# Nanobody variants against a Lachnospiraceae HPr family phosphocarrier protein

Target sequence: MKKRPKSRKDAENMISLPLKFDEVESVEEFVNMVKRLDYDVDVKIGQCVFDAKSLMSVLMIAGNPDAVVEAHTNDIEAFKKKFKDYLQ

Starting nanobody, numbered sequentially: QVQLQESGGGLVQAGGSLRLSCAASGYTFSFDFMAWYRQAPGKEREFVAAIALDGSTEYADSVKGRFTISRDNAKNTVYLQMNSLKPEDTAVYYCAALLDLYGESRLYWGQGTQVTVSS

The two are predicted to dock like this:
Amino acid sequence: MKKRPKSRKDAENMISLPLKFDEVESVEEFVNMVKRLDYDVDVKIGQCVFDAKSLMSVLMIAGNPDAVVEAHTNDIEAFKKKFKDYLQ
Amino acid sequence: QVQLQESGGGLVQAGGSLRLSCAASGYTFSFDFMAWYRQAPGKEREFVAAIALDGSTEYADSVKGRFTISRDNAKNTVYLQMNSLKPEDTAVYYCAALLDLYGESRLYWGQGTQVTVSS
């Protein structure tokens, strides 16, 4: 299991989006889609931050209703559109 | 191609023990992680335990101190020793094997083995 310490400067400017997986099998597709992005993506539960490009890390939090995703991009609307099936 | 086969499930009384095994075939190298999940009727599949190639382990809080995960890399096999079983542990137990690759990660699932713990 891998955890990434929260970046203080990034946290102040980031928008957290509710993350939801309808089934655990969907996590593989999500992670591989995120791995193709040229920017970082984190998943958070409270103060714990995980790398969304790590399959094991996302699998461990997939069932948590408090999980949120943060994409480190200036174009959050493009992220929302691409990942709409995993949000809300 | 890659196939995971669980074994060792069954019916046991509360307080008893079972040992699950899961053998992987169709892949000649070791997986980055092997793991156990479980699913009770009407519930979502939930994490139970994982073991990395280096032997480090993680457990769900509900099983810590009662379950032990281990692996035999030469056999591509993962085990789950389940002690002090409770009725709440009743579920289908699924083996998972993970390749957490730089480019594209892969997740493989077994077909599951039933564990039933009677009061």
């Amino acid at each position: 299991m891998k955890k990434r310490p929260k970046s203080r400067k990034d946290a102040e400017n980031m928008i957290s989006l509710p993350l939801k997986f309808d089934e655990v099998e969907s996590v593989e597709e999500f992670v591989n889609m995120v791995k193709r992005l040229d920017y970082d993506v984190d998943v958070k539960i409270g103060q714990c931050v995980f790398d969304a490009k790590s399959l094991m890390s996302v699998l461990m939090i997939a069932g948590n209703p408090d999980a949120v995703v943060e994409a480190h991009t200036n174009d959050i609307e493009a992220f929302k559109k691409k990942f709409k099936d995993y949000l809300q | 191609q890659v196939q995971l086969q669980e074994s060792g499930g069954g019916l046991v009384q509360a307080g008893g023990s079972l040992r699950l095994s899961c053998a992987a075939s169709g892949y000649t190298f070791s997986f980055d992680f092997m793991a156990w999940y479980r699913q009770a009727p009407g519930k979502e599949r939930e994490f139970v335990a994982a073991i990395a190639l280096d032997g480090s382990t993680e457990y769900a809080d509900s099983v810590k101190g009662r379950f032990t995960i281990s692996r035999d890399n030469a056999k591509n096999t993962v085990y789950l020793q389940m002690n002090s079983l409770k009725p709440e542990d009743t579920a289908v137990y699924y083996c998972a094997a993970l390749l957490d690759l730089y480019g594209e990660s892969r997740l493989y699932w077994g077909q599951g083995t039933q564990v039933t713990v009677s009061s």

All structures and outcomes here come from computational prediction, not from measurement.

## Variant 1

Tyr102→Phe/Ser105→Met alters the binder's CDR3. The old residues make backbone hydrogen bonds to target Lys35 and Asn32, respectively, and Ser105 rests against target Leu55. The variant is predicted to fall far short of the starting design. It has no reliable pose, so neither change can be singled out.

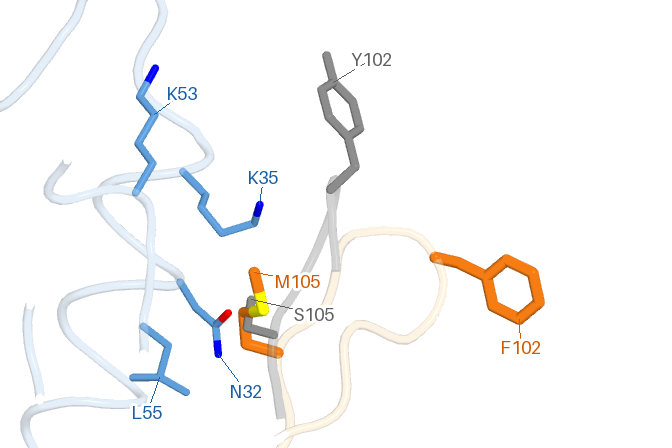
Tyr102→Phe/Ser105→Met, old side chains gray and new orange, with target Asn32, Lys35 and Leu55 in blue. Only one of the repeated predictions is pictured each time, with dashes for its possible hydrogen bonds; the text follows the consensus of the predictions, so the two can differ.

## Variant 2

Asp100→Leu/Gly103→Gln replaces a CDR3 aspartate that hydrogen-bonds to target Ser54 and the Leu55 backbone, and a glycine that grazes target Asn32 and Lys35. Relative to the start, predicted binding is much worse. The model cannot place the binder confidently, perhaps because leucine cannot supply those side-chain hydrogen bonds.

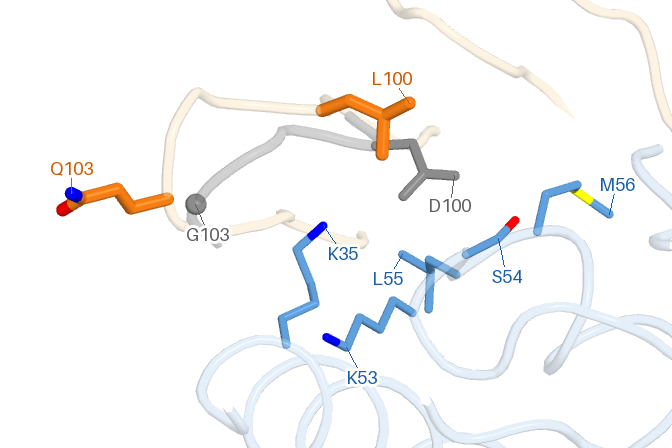
Asp100→Leu/Gly103→Gln laid onto the earlier pose, near target Lys35, Ser54 and Leu55.

## Variant 3

Phe33→Asn removes a CDR1 ring lying against target Met56. Built from the starting design, this variant is the weaker binder in prediction. Its placement is uncertain; a small amide probably covers methionine less well than an aromatic face does.

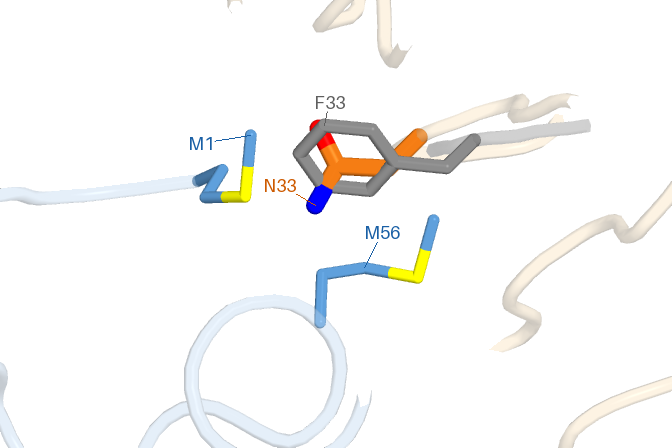
Phe33→Asn near target Met1 and Met56.

## Variant 4

Gly103→Lys/Ser105→His enlarges two CDR3 residues facing target Asn32, with the glycine also near Lys35 and the serine against Leu55. Predicted binding is severely impaired compared with the start. No dependable pose emerges, leaving repulsion from target Lys35 and crowding by histidine as possibilities only.

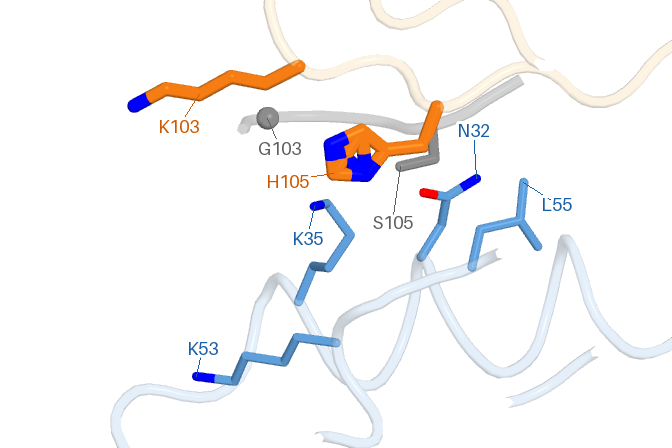
Gly103→Lys/Ser105→His laid onto the earlier pose, near target Asn32, Lys35 and Leu55.

## Variant 5

Asp100→Asn/Glu104→Leu neutralizes two CDR3 acids, the first bonded to target Ser54 and Leu55, the second skimming Asn32 and Lys35. Contact with the target is expected to weaken sharply from the start. The geometry is unresolved, but losing negative charge near target Lys35 may be costly.

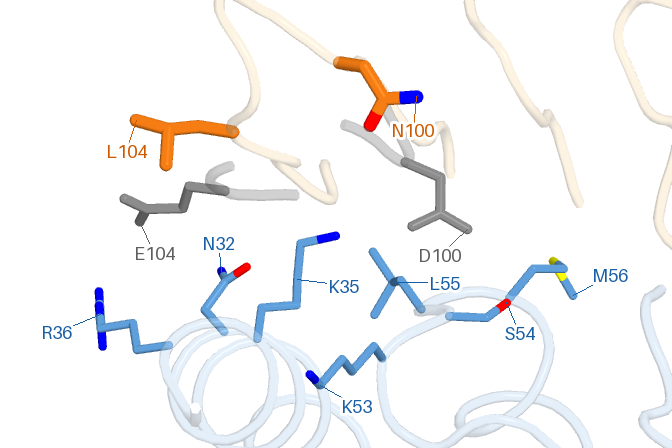
Asp100→Asn/Glu104→Leu laid onto the earlier pose, near target Asn32, Lys35, Ser54 and Leu55.

## Variant 6

Phe33→Tyr adds a hydroxyl to the CDR1 ring on target Met56. The binder is predicted to outperform the start and becomes the best design so far. Tyr33 keeps the methionine contact, while binder Asp100 loses its hydrogen bond to target Ser54 and its packing against Ser54 and Leu55. These contacts do not explain the gain.

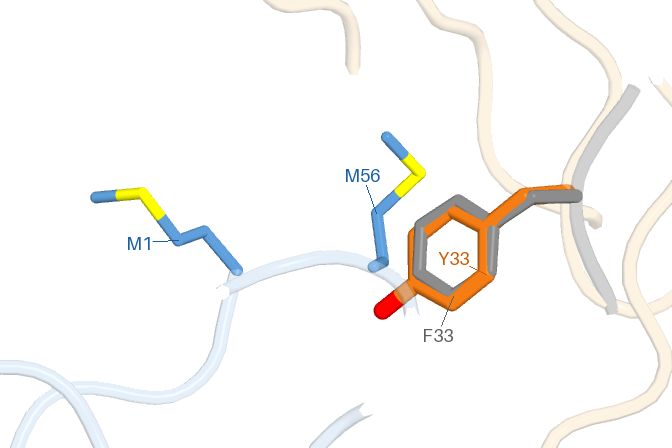
Phe33→Tyr near target Met1 and Met56.

## Variant 7

Arg106→Thr shortens a CDR3 residue that only brushes target Glu28 and Leu55. Relative to the best design so far, modelled binding is far worse. There is no trustworthy pose, and such light contacts do not account for the drop, though attraction to target Glu28 might contribute.

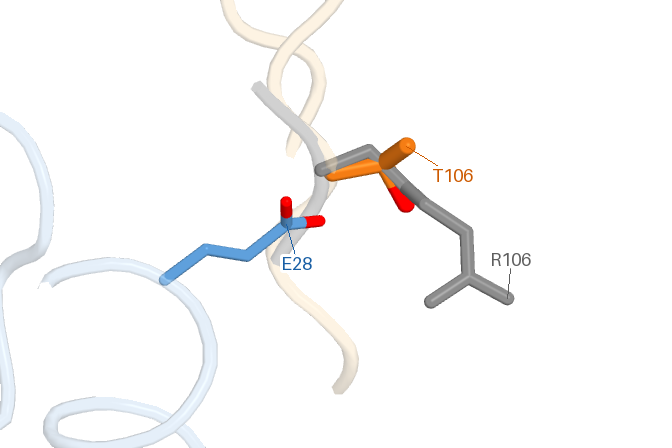
Arg106→Thr near target Glu28.

## Variant 8

Gly103→Ser/Leu107→Arg changes the peripheral CDR3 glycine and a leucine that lies against target Glu28 and Leu59, with its backbone bonded to Glu28. The variant is a much weaker predicted binder than the best design so far. Its position is unsettled, plausibly because a charged group suits target Leu59 poorly.

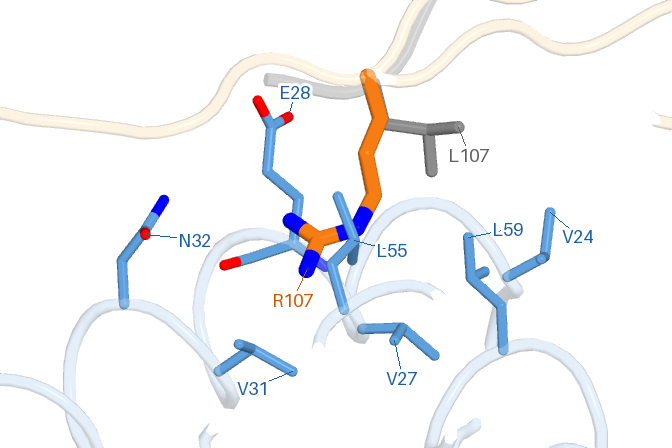
Leu107→Arg laid onto the earlier pose, near target Glu28, Leu55 and Leu59.

## Variant 9

Tyr102→Arg/Ser105→Val replaces two CDR3 residues now hydrogen-bonded to target Lys35; the serine also contacts target Asn32 and Leu55. Computed binding is improved over the best design so far, and both changes carry forward.

Val105 nestles against target Val31, Lys35 and Leu55 and keeps the backbone bond to Asn32, whereas Arg102 makes no lasting contact. Binder Leu101 and Leu107 lose their backbone bonds to the target, and Glu104 stops packing against target Asn32. A compact nonpolar side chain on a greasy patch may outweigh these losses, although valine's effect is not isolated.

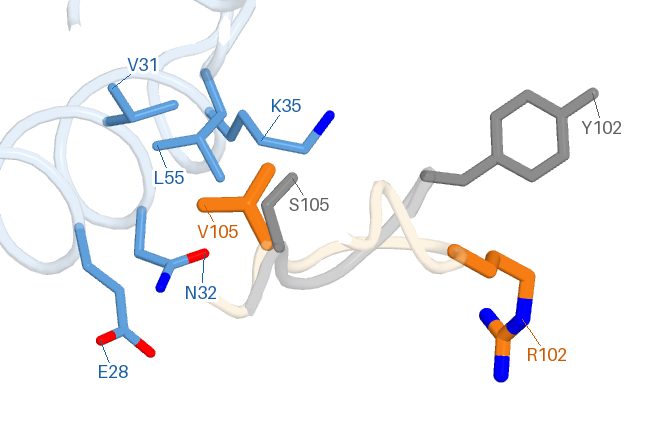
Tyr102→Arg/Ser105→Val near target Val31, Asn32, Lys35 and Leu55.

## Variant 10

Leu99→Thr alters a CDR3 residue in marginal contact with target Leu55. The binder is predicted to underperform the best design so far. Thr99 has no stable target contact, yet binder Glu104 gains packing on target Asn32 and a salt bridge to Arg36, and binder Leu107 regains its backbone bond to Glu28. These gains leave the decline unexplained; leucine may support the loop's shape.

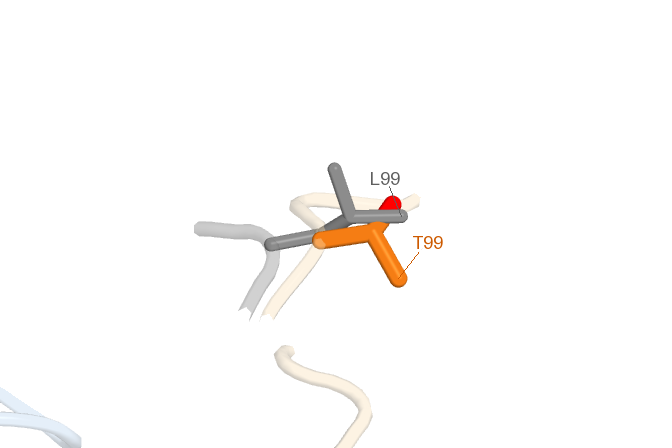
Leu99→Thr, with no target residue close enough to draw.

## Variant 11

Asp100→Asn/Val105→Ile changes the CDR3 aspartate, now salt-bridged to target Lys35, and the valine on target Val31, Lys35 and Leu55. Relative to the best design so far, binding is expected to be much worse. No convincing pose results. Lost charge pairing, extra bulk or both could be responsible.

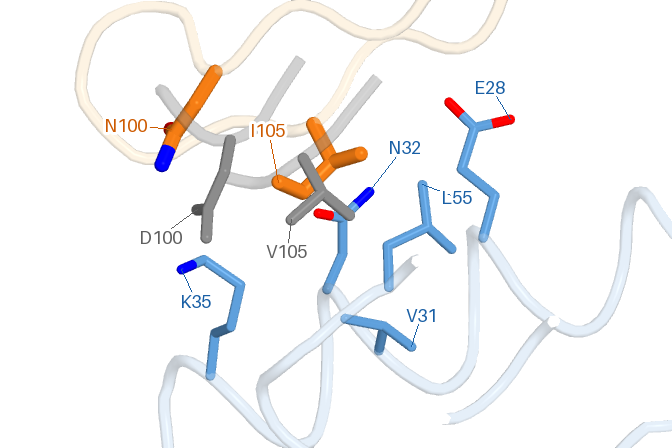
Asp100→Asn/Val105→Ile near target Val31, Lys35 and Leu55.

## Variant 12

Tyr33→Trp/Val105→Leu enlarges both the CDR1 ring on target Met56 and the CDR3 side chain on target Val31 and Leu55. Built from the best design so far, it is by far the weaker predicted binder. The complex is poorly defined, and either site may lack room.

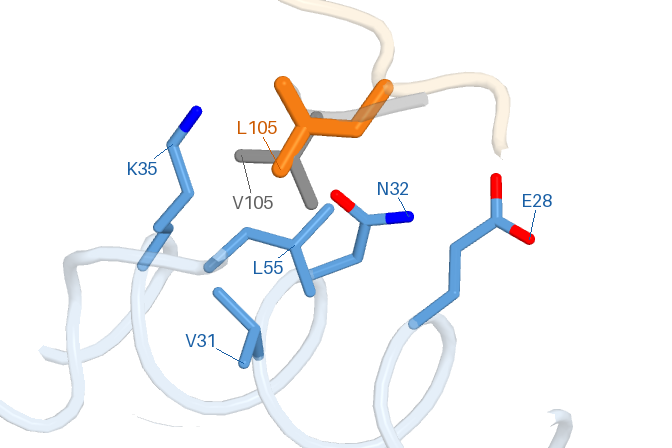
Val105→Leu near target Val31, Lys35 and Leu55.

## Variant 13

Tyr33→Arg exchanges the CDR1 ring on target Met56 for a flexible, charged chain. Modelled binding is greatly impaired against the best design so far. The pose is unreliable, but together with the asparagine result this suggests that the methionine prefers an aromatic partner.

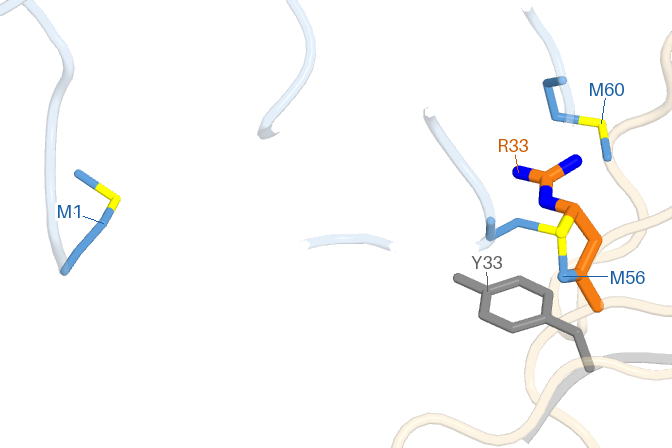
Tyr33→Arg near target Met1, Met56 and Met60.

## Variant 14

Glu104→Asp/Arg106→Leu alters two CDR3 residues at the fringe, the first near target Asn32 and Lys35, the second near Glu28 and Leu55. Binding is expected to weaken from the best design so far. Asp104 meets target Asn32 and forms a salt bridge with Arg36, Leu106 stays peripheral, and binder Leu107 recovers its backbone bond to Glu28. The added contacts do not explain the result; losing Arg106 may matter, as in variant 7.

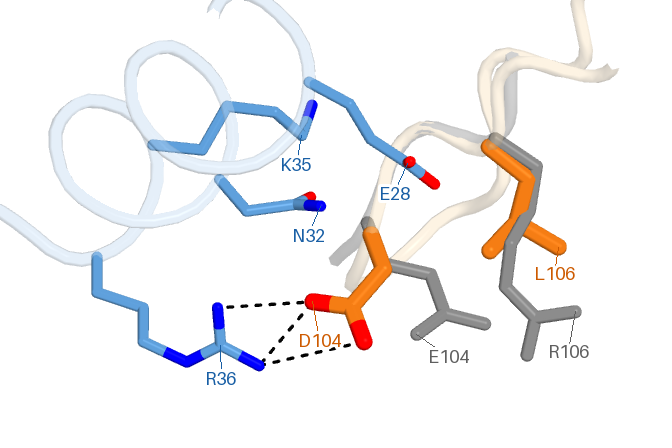
Glu104→Asp/Arg106→Leu near target Glu28, Asn32, Lys35 and Arg36.

## Variant 15

Val105→Asp puts an acid where the CDR3 valine meets target Val31, Lys35 and Leu55. The binder is predicted to trail the best design so far by a wide margin. It finds no clear placement, probably because burying a carboxylate against nonpolar side chains is costly.

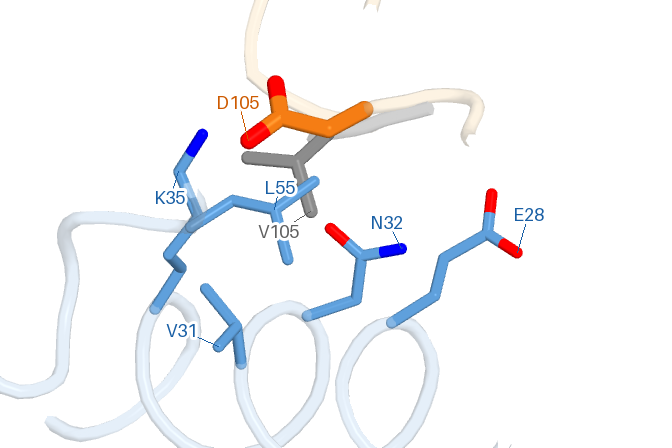
Val105→Asp near target Glu28, Val31, Lys35 and Leu55.

## Variant 16

Leu101→Arg/Gly103→Glu adds charges to CDR3, where the leucine now has no persistent target contact and the glycine grazes target Asn32 and Lys35. Relative to the best design so far, predicted binding is better, and both changes are kept.

Arg101 bonds to target Lys35 through its backbone, while Glu103 stays at the edge. Binder Asp100 gains a hydrogen bond to the target Leu55 backbone, and target Glu28 gains packing from Val105 and a backbone bond from Leu107. Binder Glu58 loses contact with target Met60. Neither new side chain forms a salt bridge to the target, so the pair may help by settling the loop.

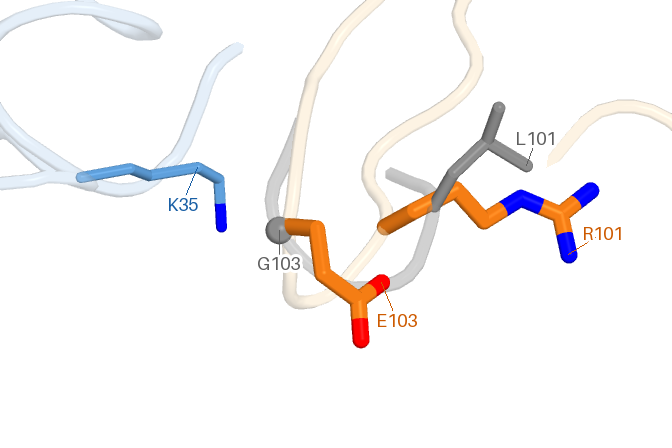
Leu101→Arg/Gly103→Glu near target Lys35.

## The resulting design

Best design overall: QVQLQESGGGLVQAGGSLRLSCAASGYTFSFDYMAWYRQAPGKEREFVAAIALDGSTEYADSVKGRFTISRDNAKNTVYLQMNSLKPEDTAVYYCAALLDRREEVRLYWGQGTQVTVSS

It carries Phe33→Tyr/Leu101→Arg/Tyr102→Arg/Gly103→Glu/Ser105→Val and is predicted to bind far better than the start, with moderate confidence in the modelled interface.

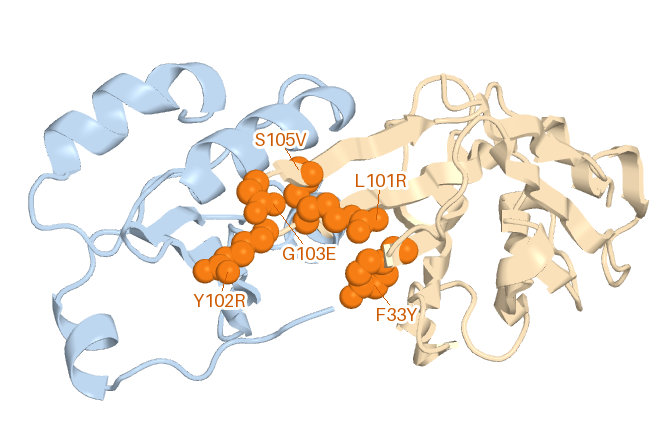
The final complex, target pale blue and binder pale orange, with changed side chains as orange spheres.

## What this target wants

The predictions favor nonpolar cover for target Leu55, Met56, Leu59 and Met60, supplied by binder Tyr33, Tyr37, Phe47, Ala50, Leu98, Val105 and Leu107. Framework Arg45 and Trp109 cover target Val24. Of these binder positions, only 33, 105 and 107 are varied here.

Binder position 33 does best with tyrosine, then phenylalanine, and poorly with asparagine or arginine. The best designs have a compact valine at 105 and keep Asp100 to pair with target Lys35, while the CDR3 backbone bonds to target Glu28, Asn32 and Lys35. Binder positions 101 to 103 can accommodate charge in the combinations kept.

The predictions argue against an acid at 105 and against replacing Leu99 or Arg106, despite their slight contacts. Larger residues at 105, tryptophan at 33, arginine at 107 and loss of Asp100 also look unfavorable, though each appears only alongside another change.